# Nanobody design against an ImmA/IrrE family metallo-endopeptidase

Target, ImmA/IrrE family metallo-endopeptidase from a Peptococcaceae bacterium: MIQLHWAINRAFEVLEKYDLWDTYVGLRQLRMICDNQDVYYTTFPFRGRIRERYVRTSDDIKVLTVDRRALGDTAMHKHLIAHGLGHHFLHQGNHCHLHTLYLDKQEIEAEQFAAVLLVPPGVLRSEDSWTPKKIALRCRVPTNVAARRFRIMERVGM

Starting nanobody (numbered sequentially along the chain, like the target): QVQLVESGGGLVQAGGSLRLSCAASGRTSRINDTGWFRQAPGKEREFVAAINWYNGITYYADSVKGRFTISRDNAKNTVYLQMNSLKPEDTAVYYCAALGPYNSDLPEENFSYWGQGTQVTVSS

Computed backbone of the complex, before any changes:
């Protein structure tokens, strides 16, 4: 993987660390990663565009807050946790995930990280015919996450 | 971790065909581009062909383009090399080799897993 795929490579390293390369990555696995990383998971009834917030204090206290509106939608819930973990593993400072069509560089990187974390290479390796829809159903992820993962597989070859 | 086992080698007349197989076992989700190198007596080992397990993109050495076809079967964890229009110059030990999960470049030193080799002999 070249420098342009840094977020993807970091997600691969996380999948190896937690032995998730070949498995379904569900809420339990994501919460286990949070616990192991000392990331405090909580929910909040956000208003407006904010769907998730990752904060790392100067004391190294790490909090991932997920929009309470996502709790009834497993695919969205997983996406928000994985996106916040993207900021945890890739970026410094405080981050918010907004419901918007346009993403800056760090948000794009967090989305690449999340797509790979939620759809491991070993799952994709198991068949030689995939579509975004099939990925979304098999891995229980939002269609935009599945589409991103499909493009990564085509371009990067994993 | 990953074992690669070649089969299908043998003796064939010039102009003939052979099909090599490389069966992967173990942690096969941890290998990337997989394919073939060959080494003739007294010569350095050279790249022949490779294929990506995920997107199916293939690579060929110039010396084999148009004559050799590489393919994969993910369900069987097997890579095939169909060798047609064989020449005496194709005589070599053929090795299956695979990249590890982080490598995408095909120089020989990047291949982490190797088979034991299978002999292909093309007679005049």
């Amino acid at each position: 993987m070249i420098q342009l795929h840094w977020a993807i490579n970091r997600a691969f390293e996380v999948l190896e660390k937690y032995d998730l390369w070949d498995t379904y990555v569900g809420l339990r696995q994501l919460r286990m990663i949070c616990d192991n990383q000392d990331v405090y998971y909580t929910t909040f009834p956000f208003r407006g565009r904010i769907r998730e917030r990752y904060v790392r204090t100067s004391d190294d206290i790490k909090v991932l807050t997920v929009d309470r509106r996502a709790l009834g939608d497993t695919a969205m819930h997983k996406h928000l946790i994985a996106h916040g973990l993207g900021h945890h593993f890739l970026h410094q400072g405080n981050h918010c995930h907004l419901h918007t069509l346009y993403l800056d560089k760090q948000e794009i990187e967090a989305e690449q990280f999340a797509a790979v974390l939620l759809v491991p290479p070993g799952v994709l390796r198991s068949e030689d015919s995939w579509t975004p829809k099939k990925i979304a159903l098999r891995c229980r992820v939002p269609t935009n996450v599945a589409a991103r993962r499909f493009r990564i597989m085509e371009r990067v070859g994993m | 971790q990953v074992q690669l086992v070649e089969s299908g080698g043998g003796l064939v007349q010039a102009g003939g065909s052979l099909r090599l197989s490389c069966a992967a076992s173990g942690r096969t989700s941890r290998i990337n581009d997989t394919g073939w190198f060959r080494q003739a007596p007294g010569k350095e080992r050279e790249f022949v062909a490779a294929i990506n397990w995920y997107n199916g993109i293939t690579y060929y050495a110039d010396s084999v383009k148009g004559r050799f076809t590489i393919s994969r079967d993910n369900a069987k964890n097997t890579v095939y090399l169909q060798m047609n229009s064989l020449k005496p110059e194709d005589t070599a030990v053929y090795y299956c080799a695979a990249l590890g999960p982080y490598n995408s470049d095909l120089p020989e030193e990047n291949f982490s897993y190797w088979g034991q080799g299978t002999q292909v002999t093309v007679s005049s």

All structures and binding effects described here are computed, and none has been measured.

## The binder's CDR1 and CDR2 loops

Q: What does Arg30His/Asn32Ser in CDR1 do to the starting design?

A: The pair is predicted to strengthen binding and becomes the baseline. His30 replaces arginine's salt bridge to target Glu16 with a hydrogen bond and stays against target Trp21. Ser32 keeps the contact with target Met158. Elsewhere, binder Arg27 pairs with Glu16, binder Tyr102 lets go of it, and binder Tyr54 gains a hydrogen bond to the target's Pro121 backbone. Neither mutation can be credited alone.

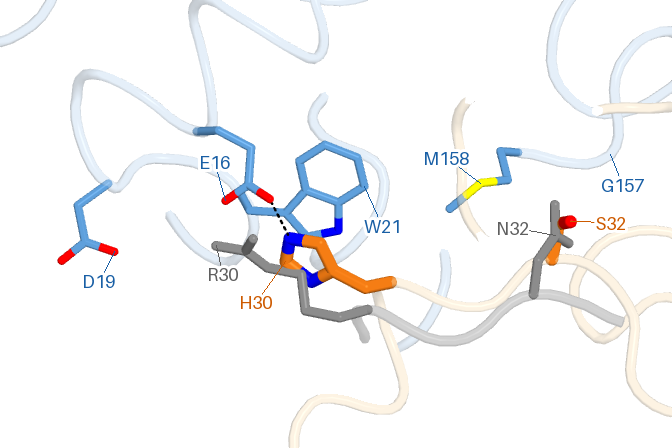
Arg30His/Asn32Ser near Glu16, Trp21 and Met158, with old side chains in gray, new ones in orange and target residues in blue. Each close-up shows one of several predicted models, with close polar atoms joined by dashes; a bond that most other predictions lack is treated as absent in the text.

Q: How does Asn52Ser in CDR2 fare?

A: It is computed to be strongly unfavorable, so the baseline stands. Asn52 rests against target Gly157 and hydrogen-bonds to its backbone, whereas serine only grazes it. Serine is also polar, but probably too short to make that bond.

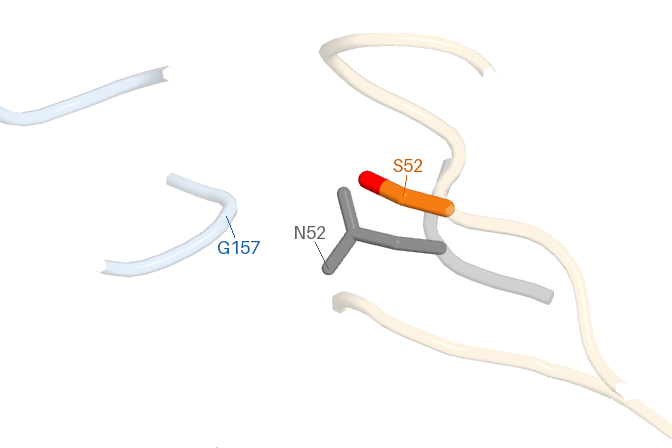
Asn52Ser beside target Gly157.

Q: What follows from Ser29Phe/Ser32Ile in CDR1, together with Tyr102Gln in CDR3?

A: Predicted binding weakens sharply, and the mutations are dropped. No reliable bound arrangement emerges, so the new contacts are unknown. In the baseline, Ser29 hydrogen-bonds to target Asp22 and, through its backbone, to target Trp21. Ser32 meets target Met158, and Tyr102 lies on target Asn9, Phe12 and Glu13. Crowding in CDR1 or loss of the CDR3 ring could be responsible.

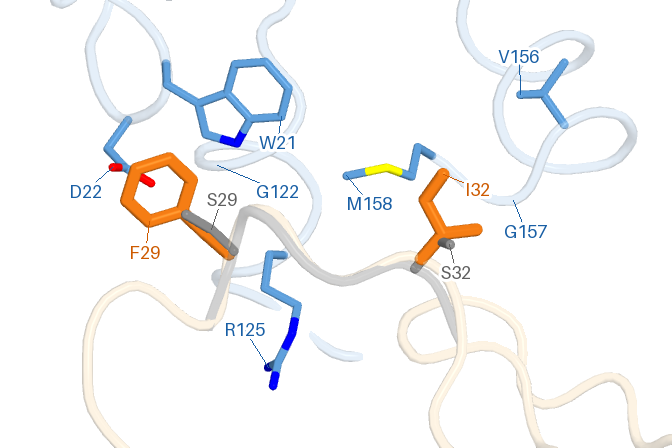
Ser29Phe/Ser32Ile overlaid on the earlier design's pose, near target Trp21, Asp22, Arg125 and Met158.

## The CDR3 loop

Q: What is the effect of Pro101Leu/Ser104Gly?

A: Predicted binding is essentially unchanged, and the baseline stays. Pro101 sits against target Phe12, Trp21 and Met158, while leucine only brushes Trp21. Gly104 gives up serine's faint contact with target His5. Binder Tyr54 loses its bond to target Pro121, but framework Asn74 gains one to the target's Arg125 backbone, which may offset some of the losses.

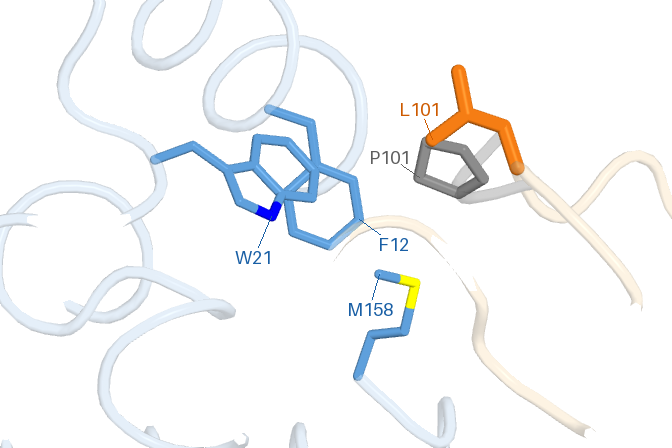
Pro101Leu among target Phe12, Trp21 and Met158.

Q: And Ser104Tyr on its own?

A: This mutation is computed to be favorable and joins the baseline. Where serine hardly reached target His5, tyrosine lies against target His5, Asn9 and Val156 and hydrogen-bonds to Asn9. Binder Tyr102 also gains a bond to the target's Glu13 backbone. A large ring with a polar tip seems to suit this partly polar, partly nonpolar patch.

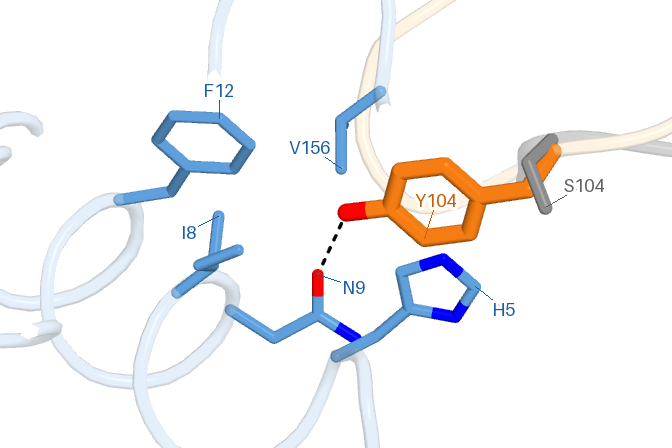
Ser104Tyr near target His5, Asn9 and Val156.

## CDR2 and its neighboring loops

Q: What comes of Arg27Tyr/Ser29Ile in CDR1 with Tyr54Asp in CDR2?

A: The combination is predicted to weaken binding greatly and is discarded. The model cannot place this variant with confidence. Arg27 had only light contact with target Asp19 and Trp21, but Ser29 supplied a hydroxyl to target Asp22, and Tyr54 covered target Pro121, Leu124, Arg125, Met153, Gly157 and Met158. Aspartate is a poor chemical match for that largely nonpolar surface, although this round does not isolate it.

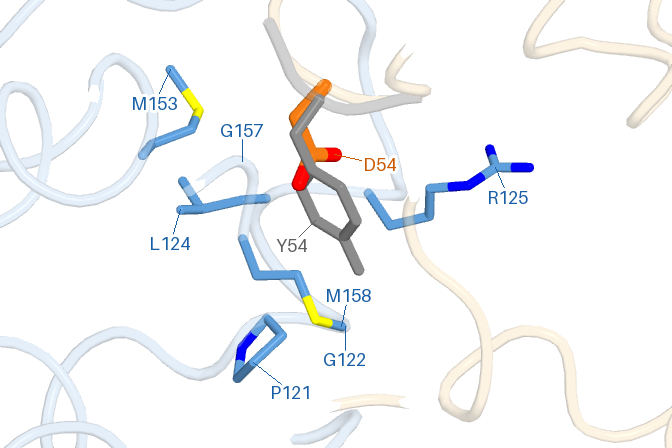
Tyr54Asp superimposed on the earlier design's pose, near target Pro121, Leu124, Arg125 and Met153.

Q: How does Asn52Ser/Tyr104Glu compare with the baseline?

A: It is computed to be much less favorable and is not kept. Ser52 has no lasting contact with the target. Glu104 touches and hydrogen-bonds to target His5 but loses target Asn9 and Val156, and binder Tyr102 loses its bond to target Glu13. Asn52Ser was already costly alone, so glutamate's share is uncertain.

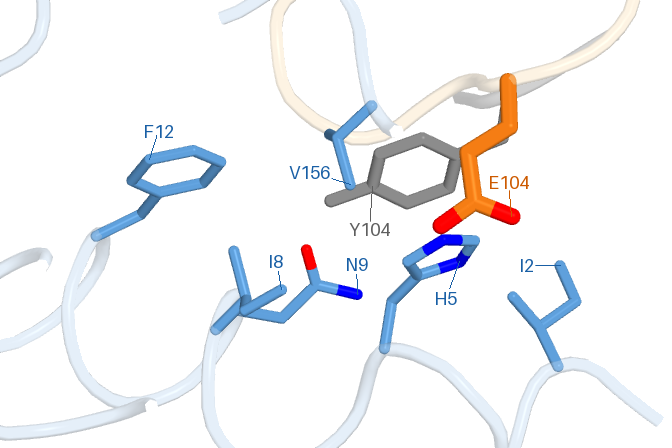
Tyr104Glu near target His5, Asn9 and Val156.

Q: What happens with Tyr54Glu alone?

A: A large loss of binding is predicted, with no trustworthy pose, so Tyr54 stays. Target Arg125 might look like a partner for an acid, but the surrounding proline, leucine and methionines offer mostly nonpolar surface. Glutamate probably cannot replace the ring's broad contact, and burying its charge would be costly.

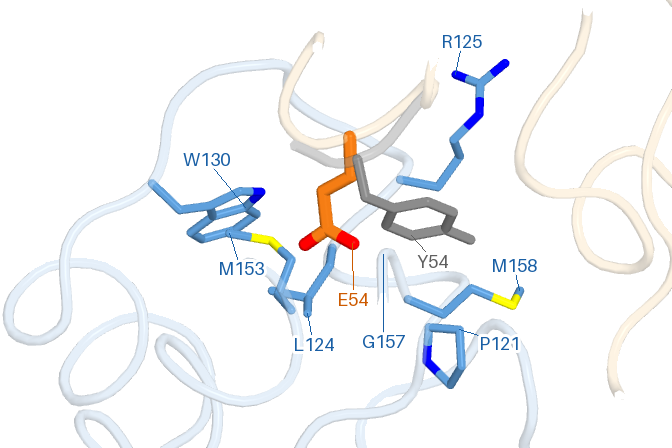
Tyr54Glu overlaid on the earlier design's pose, near target Leu124, Arg125, Met153 and Met158.

Q: Where does Ser32Ile/Tyr54Trp lead?

A: It is predicted to weaken binding severely and is set aside. The bound geometry is uncertain. Tryptophan is aromatic but bulkier than tyrosine, and lacks the hydroxyl that could bond to the target's Pro121 backbone. Ile32 also adds bulk near target Met158 and appeared in an earlier unfavorable combination, so tryptophan cannot be blamed alone.

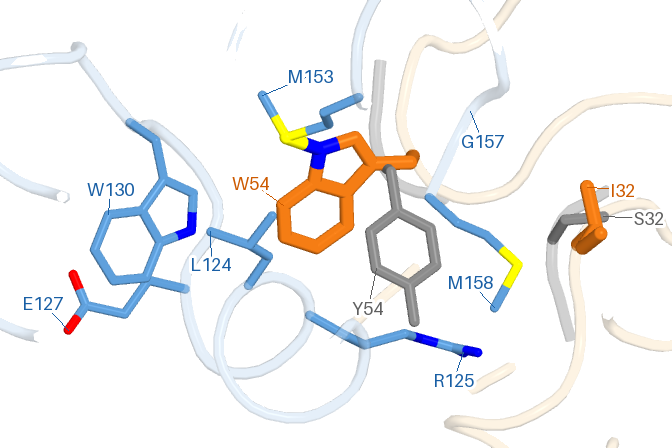
Ser32Ile/Tyr54Trp near target Leu124, Arg125, Met153 and Met158.

Q: What does Asn52Glu/Tyr104Leu do?

A: The computed effect is heavily unfavorable, and the baseline holds. No dependable complex is predicted. Glutamate lacks the amide hydrogens with which Asn52 can bond to the target's Gly157 backbone, and leucine cannot reproduce Tyr104's hydrogen bond to target Asn9. Either loss could matter.

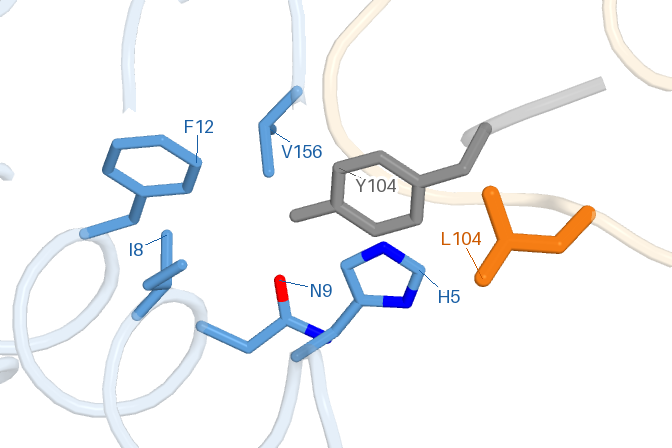
Tyr104Leu laid onto the earlier design's pose, near target His5, Asn9 and Val156.

## CDR1 and the interface aromatics

Q: How does His30Phe/Ile31Val in CDR1 turn out?

A: It is computed to be about neutral and is not carried forward. Phe30 loses histidine's hydrogen bond to target Glu16 but lies against both Glu16 and target Trp21, so the ring's contact may make up for the bond. Val31, like isoleucine, only skims target Met158.

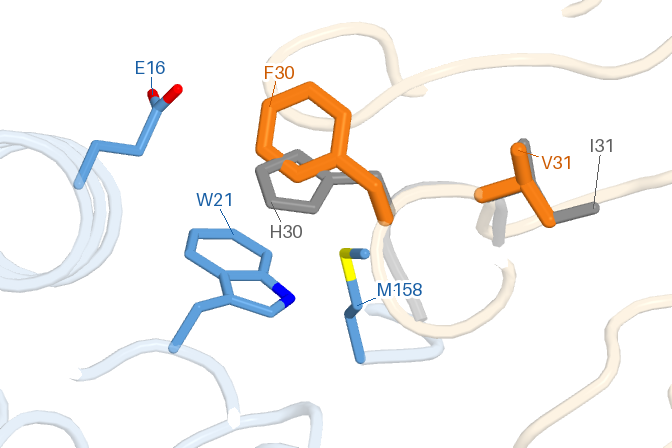
His30Phe/Ile31Val near target Glu16, Trp21 and Met158.

Q: What about Thr28Val/Ser29Thr/Tyr102Phe?

A: Predicted binding hardly moves, leaving the baseline as it is. Position 28 remains at the fringe of target Arg125. Thr29 preserves serine's hydrogen bonds to target Trp21 and Asp22 and also reaches target Gly122. Phe102 still covers target Asn9, Phe12 and Glu13, though without the bond to the Glu13 backbone. Keeping a hydroxyl at 29 and a ring at 102 may be why the set is tolerated.

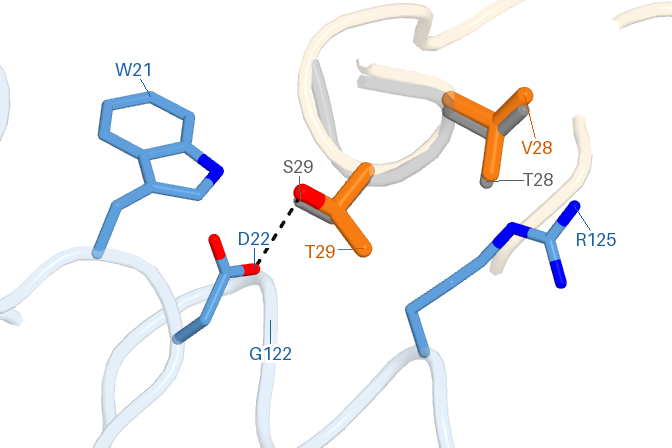
Thr28Val/Ser29Thr near target Trp21, Asp22, Gly122 and Arg125.

Q: What results from His30Asn/Ile31Phe/Tyr54Ser?

A: These mutations are predicted to weaken binding markedly and are dropped. Asn30 keeps target Trp21 but loses the bond to target Glu16, while Phe31 makes only glancing contacts. Ser54 retains just target Met153 and Gly157 from tyrosine's broad footprint. Binder Ser29 and Tyr104 also lose contact, with target Arg125 and Asn9 respectively. Given the Tyr54Glu result, the missing ring is a likely contributor.

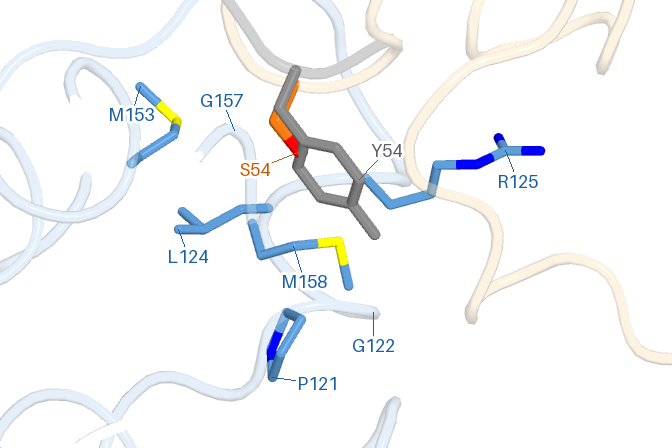
Tyr54Ser near target Pro121, Leu124, Met153 and Gly157.

Q: How does the design respond to Asn55Tyr in CDR2 with Tyr102Ile/Tyr104His in CDR3?

A: The set is computed to be highly unfavorable and is not adopted. Tyr55 touches target Glu154 but loses asparagine's hydrogen bonds to the backbone of target Met153 and Glu154. Ile102 leaves target Phe12 and Glu13 and scarcely reaches Asn9. His104 trades tyrosine's contacts for a bond to the target's Val156 backbone. With contact thinning at all three positions, no single cause stands out.

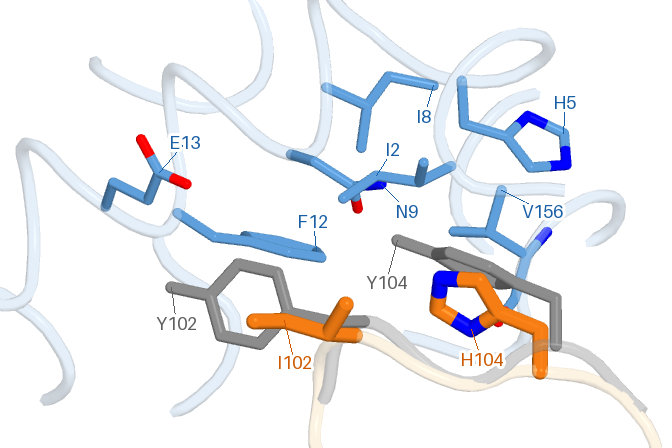
Tyr102Ile/Tyr104His near target His5, Asn9, Phe12, Glu13 and Val156.

## Position 30 and the CDR2 loop

Q: What is the outcome of His30Tyr/Asp33Asn in CDR1 with Trp53Phe in CDR2?

A: Together they are predicted to strengthen binding, and all three enter the baseline. Tyr30 keeps the hydrogen bond to target Glu16 while lying against both Glu16 and target Trp21. Phe53 rests on target Arg125 as tryptophan did, and position 33 makes no stable target contact before or after. Binder Arg27 gains a salt bridge to target Asp22, and framework Asn74 gains hydrogen bonds to target Arg125 and Asp128. The benefit cannot be assigned to one mutation.

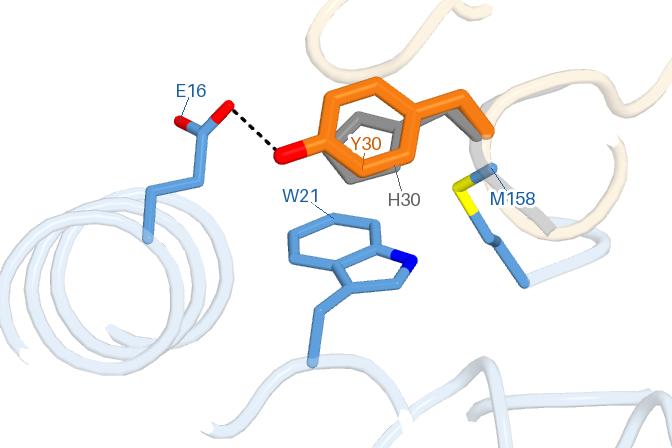
His30Tyr near target Glu16, Trp21 and Met158.

Q: What does Tyr30Arg, a return to the starting residue, do?

A: No appreciable change in binding is predicted, and Tyr30 is retained. Arginine forms a salt bridge with target Glu16 and still meets target Trp21, apparently an even exchange for tyrosine's contacts. This suggests that the gains so far owe more to other positions than to replacing Arg30.

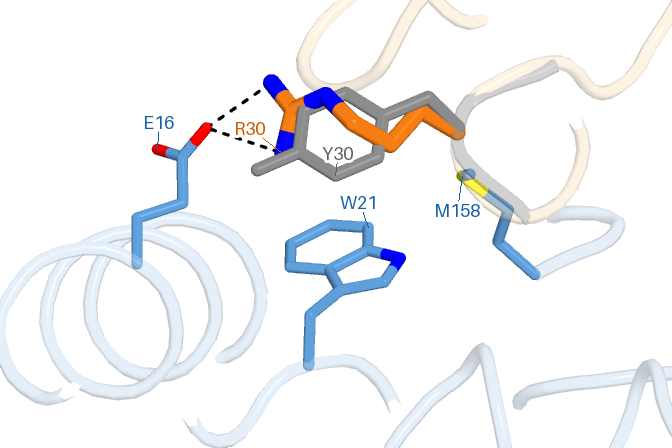
Tyr30Arg near target Glu16, Trp21 and Met158.

Q: How does Tyr30Glu/Ser32Tyr fare?

A: Binding is predicted to be far weaker, so neither is kept. The variant has no well-defined pose. Glu30 would bring a negative charge toward target Glu16, and Tyr32 would put a large ring where serine just brushes target Gly157 and Met158. Repulsion and crowding are both plausible.

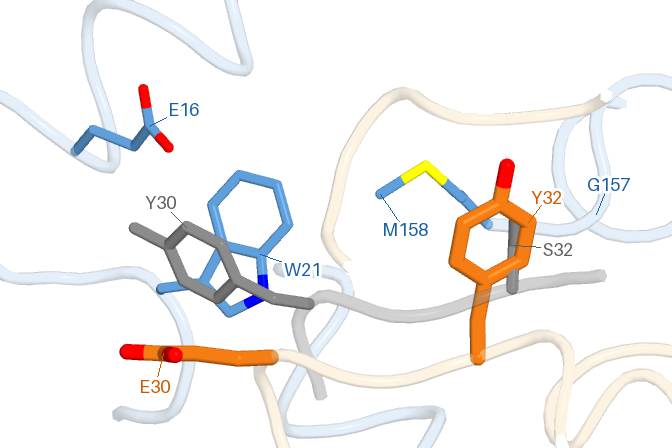
Tyr30Glu/Ser32Tyr near target Glu16, Trp21, Gly157 and Met158.

Q: What is the effect of Asn52Tyr/Phe53Ile in CDR2?

A: The pair is computed to be strongly unfavorable, and the baseline remains. Ile53 still contacts target Arg125, but Tyr52 loses the bond to target Gly157 and makes only slight contact there. Neighboring binder Asn55 also loses its bond to the target's Glu154 backbone. As with serine at 52, disrupted backbone recognition is a likely explanation.

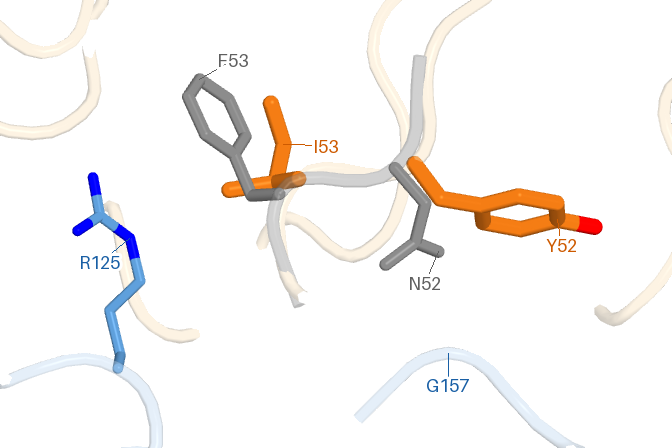
Asn52Tyr/Phe53Ile beside target Arg125 and Gly157.

## What the target wants from a binder

The best design carries Arg30Tyr/Asn32Ser/Asp33Asn/Trp53Phe/Ser104Tyr relative to the start. It is predicted to bind much more strongly, with a confidently modelled interface.

Final sequence: QVQLVESGGGLVQAGGSLRLSCAASGRTSYISNTGWFRQAPGKEREFVAAINFYNGITYYADSVKGRFTISRDNAKNTVYLQMNSLKPEDTAVYYCAALGPYNYDLPEENFSYWGQGTQVTVSS

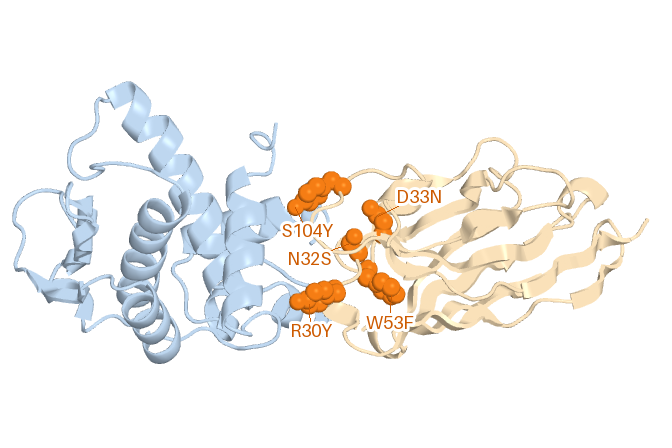
The whole final complex, with the target in pale blue, the binder in pale orange and side chains that differ from the start as orange spheres.

In CDR2, the predictions favor Tyr54 on the largely nonpolar patch around target Pro121, Leu124, Met153 and Met158, and Asn52 bonded to the target's Gly157 backbone. Every variant that replaces either is computed to be much worse, with single mutations supporting both. Asn55 adds another bond to the target backbone, while Phe53 and framework Asn74 and Asn77 engage target Arg125.

In CDR3, the predictions favor tyrosine at 104, reaching target His5, Asn9 and Val156, which is the only gain traced to a single mutation. Position 102 appears to need an aromatic ring against target Asn9, Phe12 and Glu13.

In CDR1, they favor a small hydroxyl side chain at 29 for target Asp22, and a small residue at 32. Position 30 accepts tyrosine, arginine, histidine or phenylalanine against target Glu16 and Trp21. Arg27 complements the nearby target acids Asp19 and Asp22.

The predictions argue against shortening Asn52 or putting an acid at 54. On evidence from combined mutations only, they also disfavor bulk at 29 or 32, an acid at 30, and loss of the tyrosine at 104 or the ring at 102.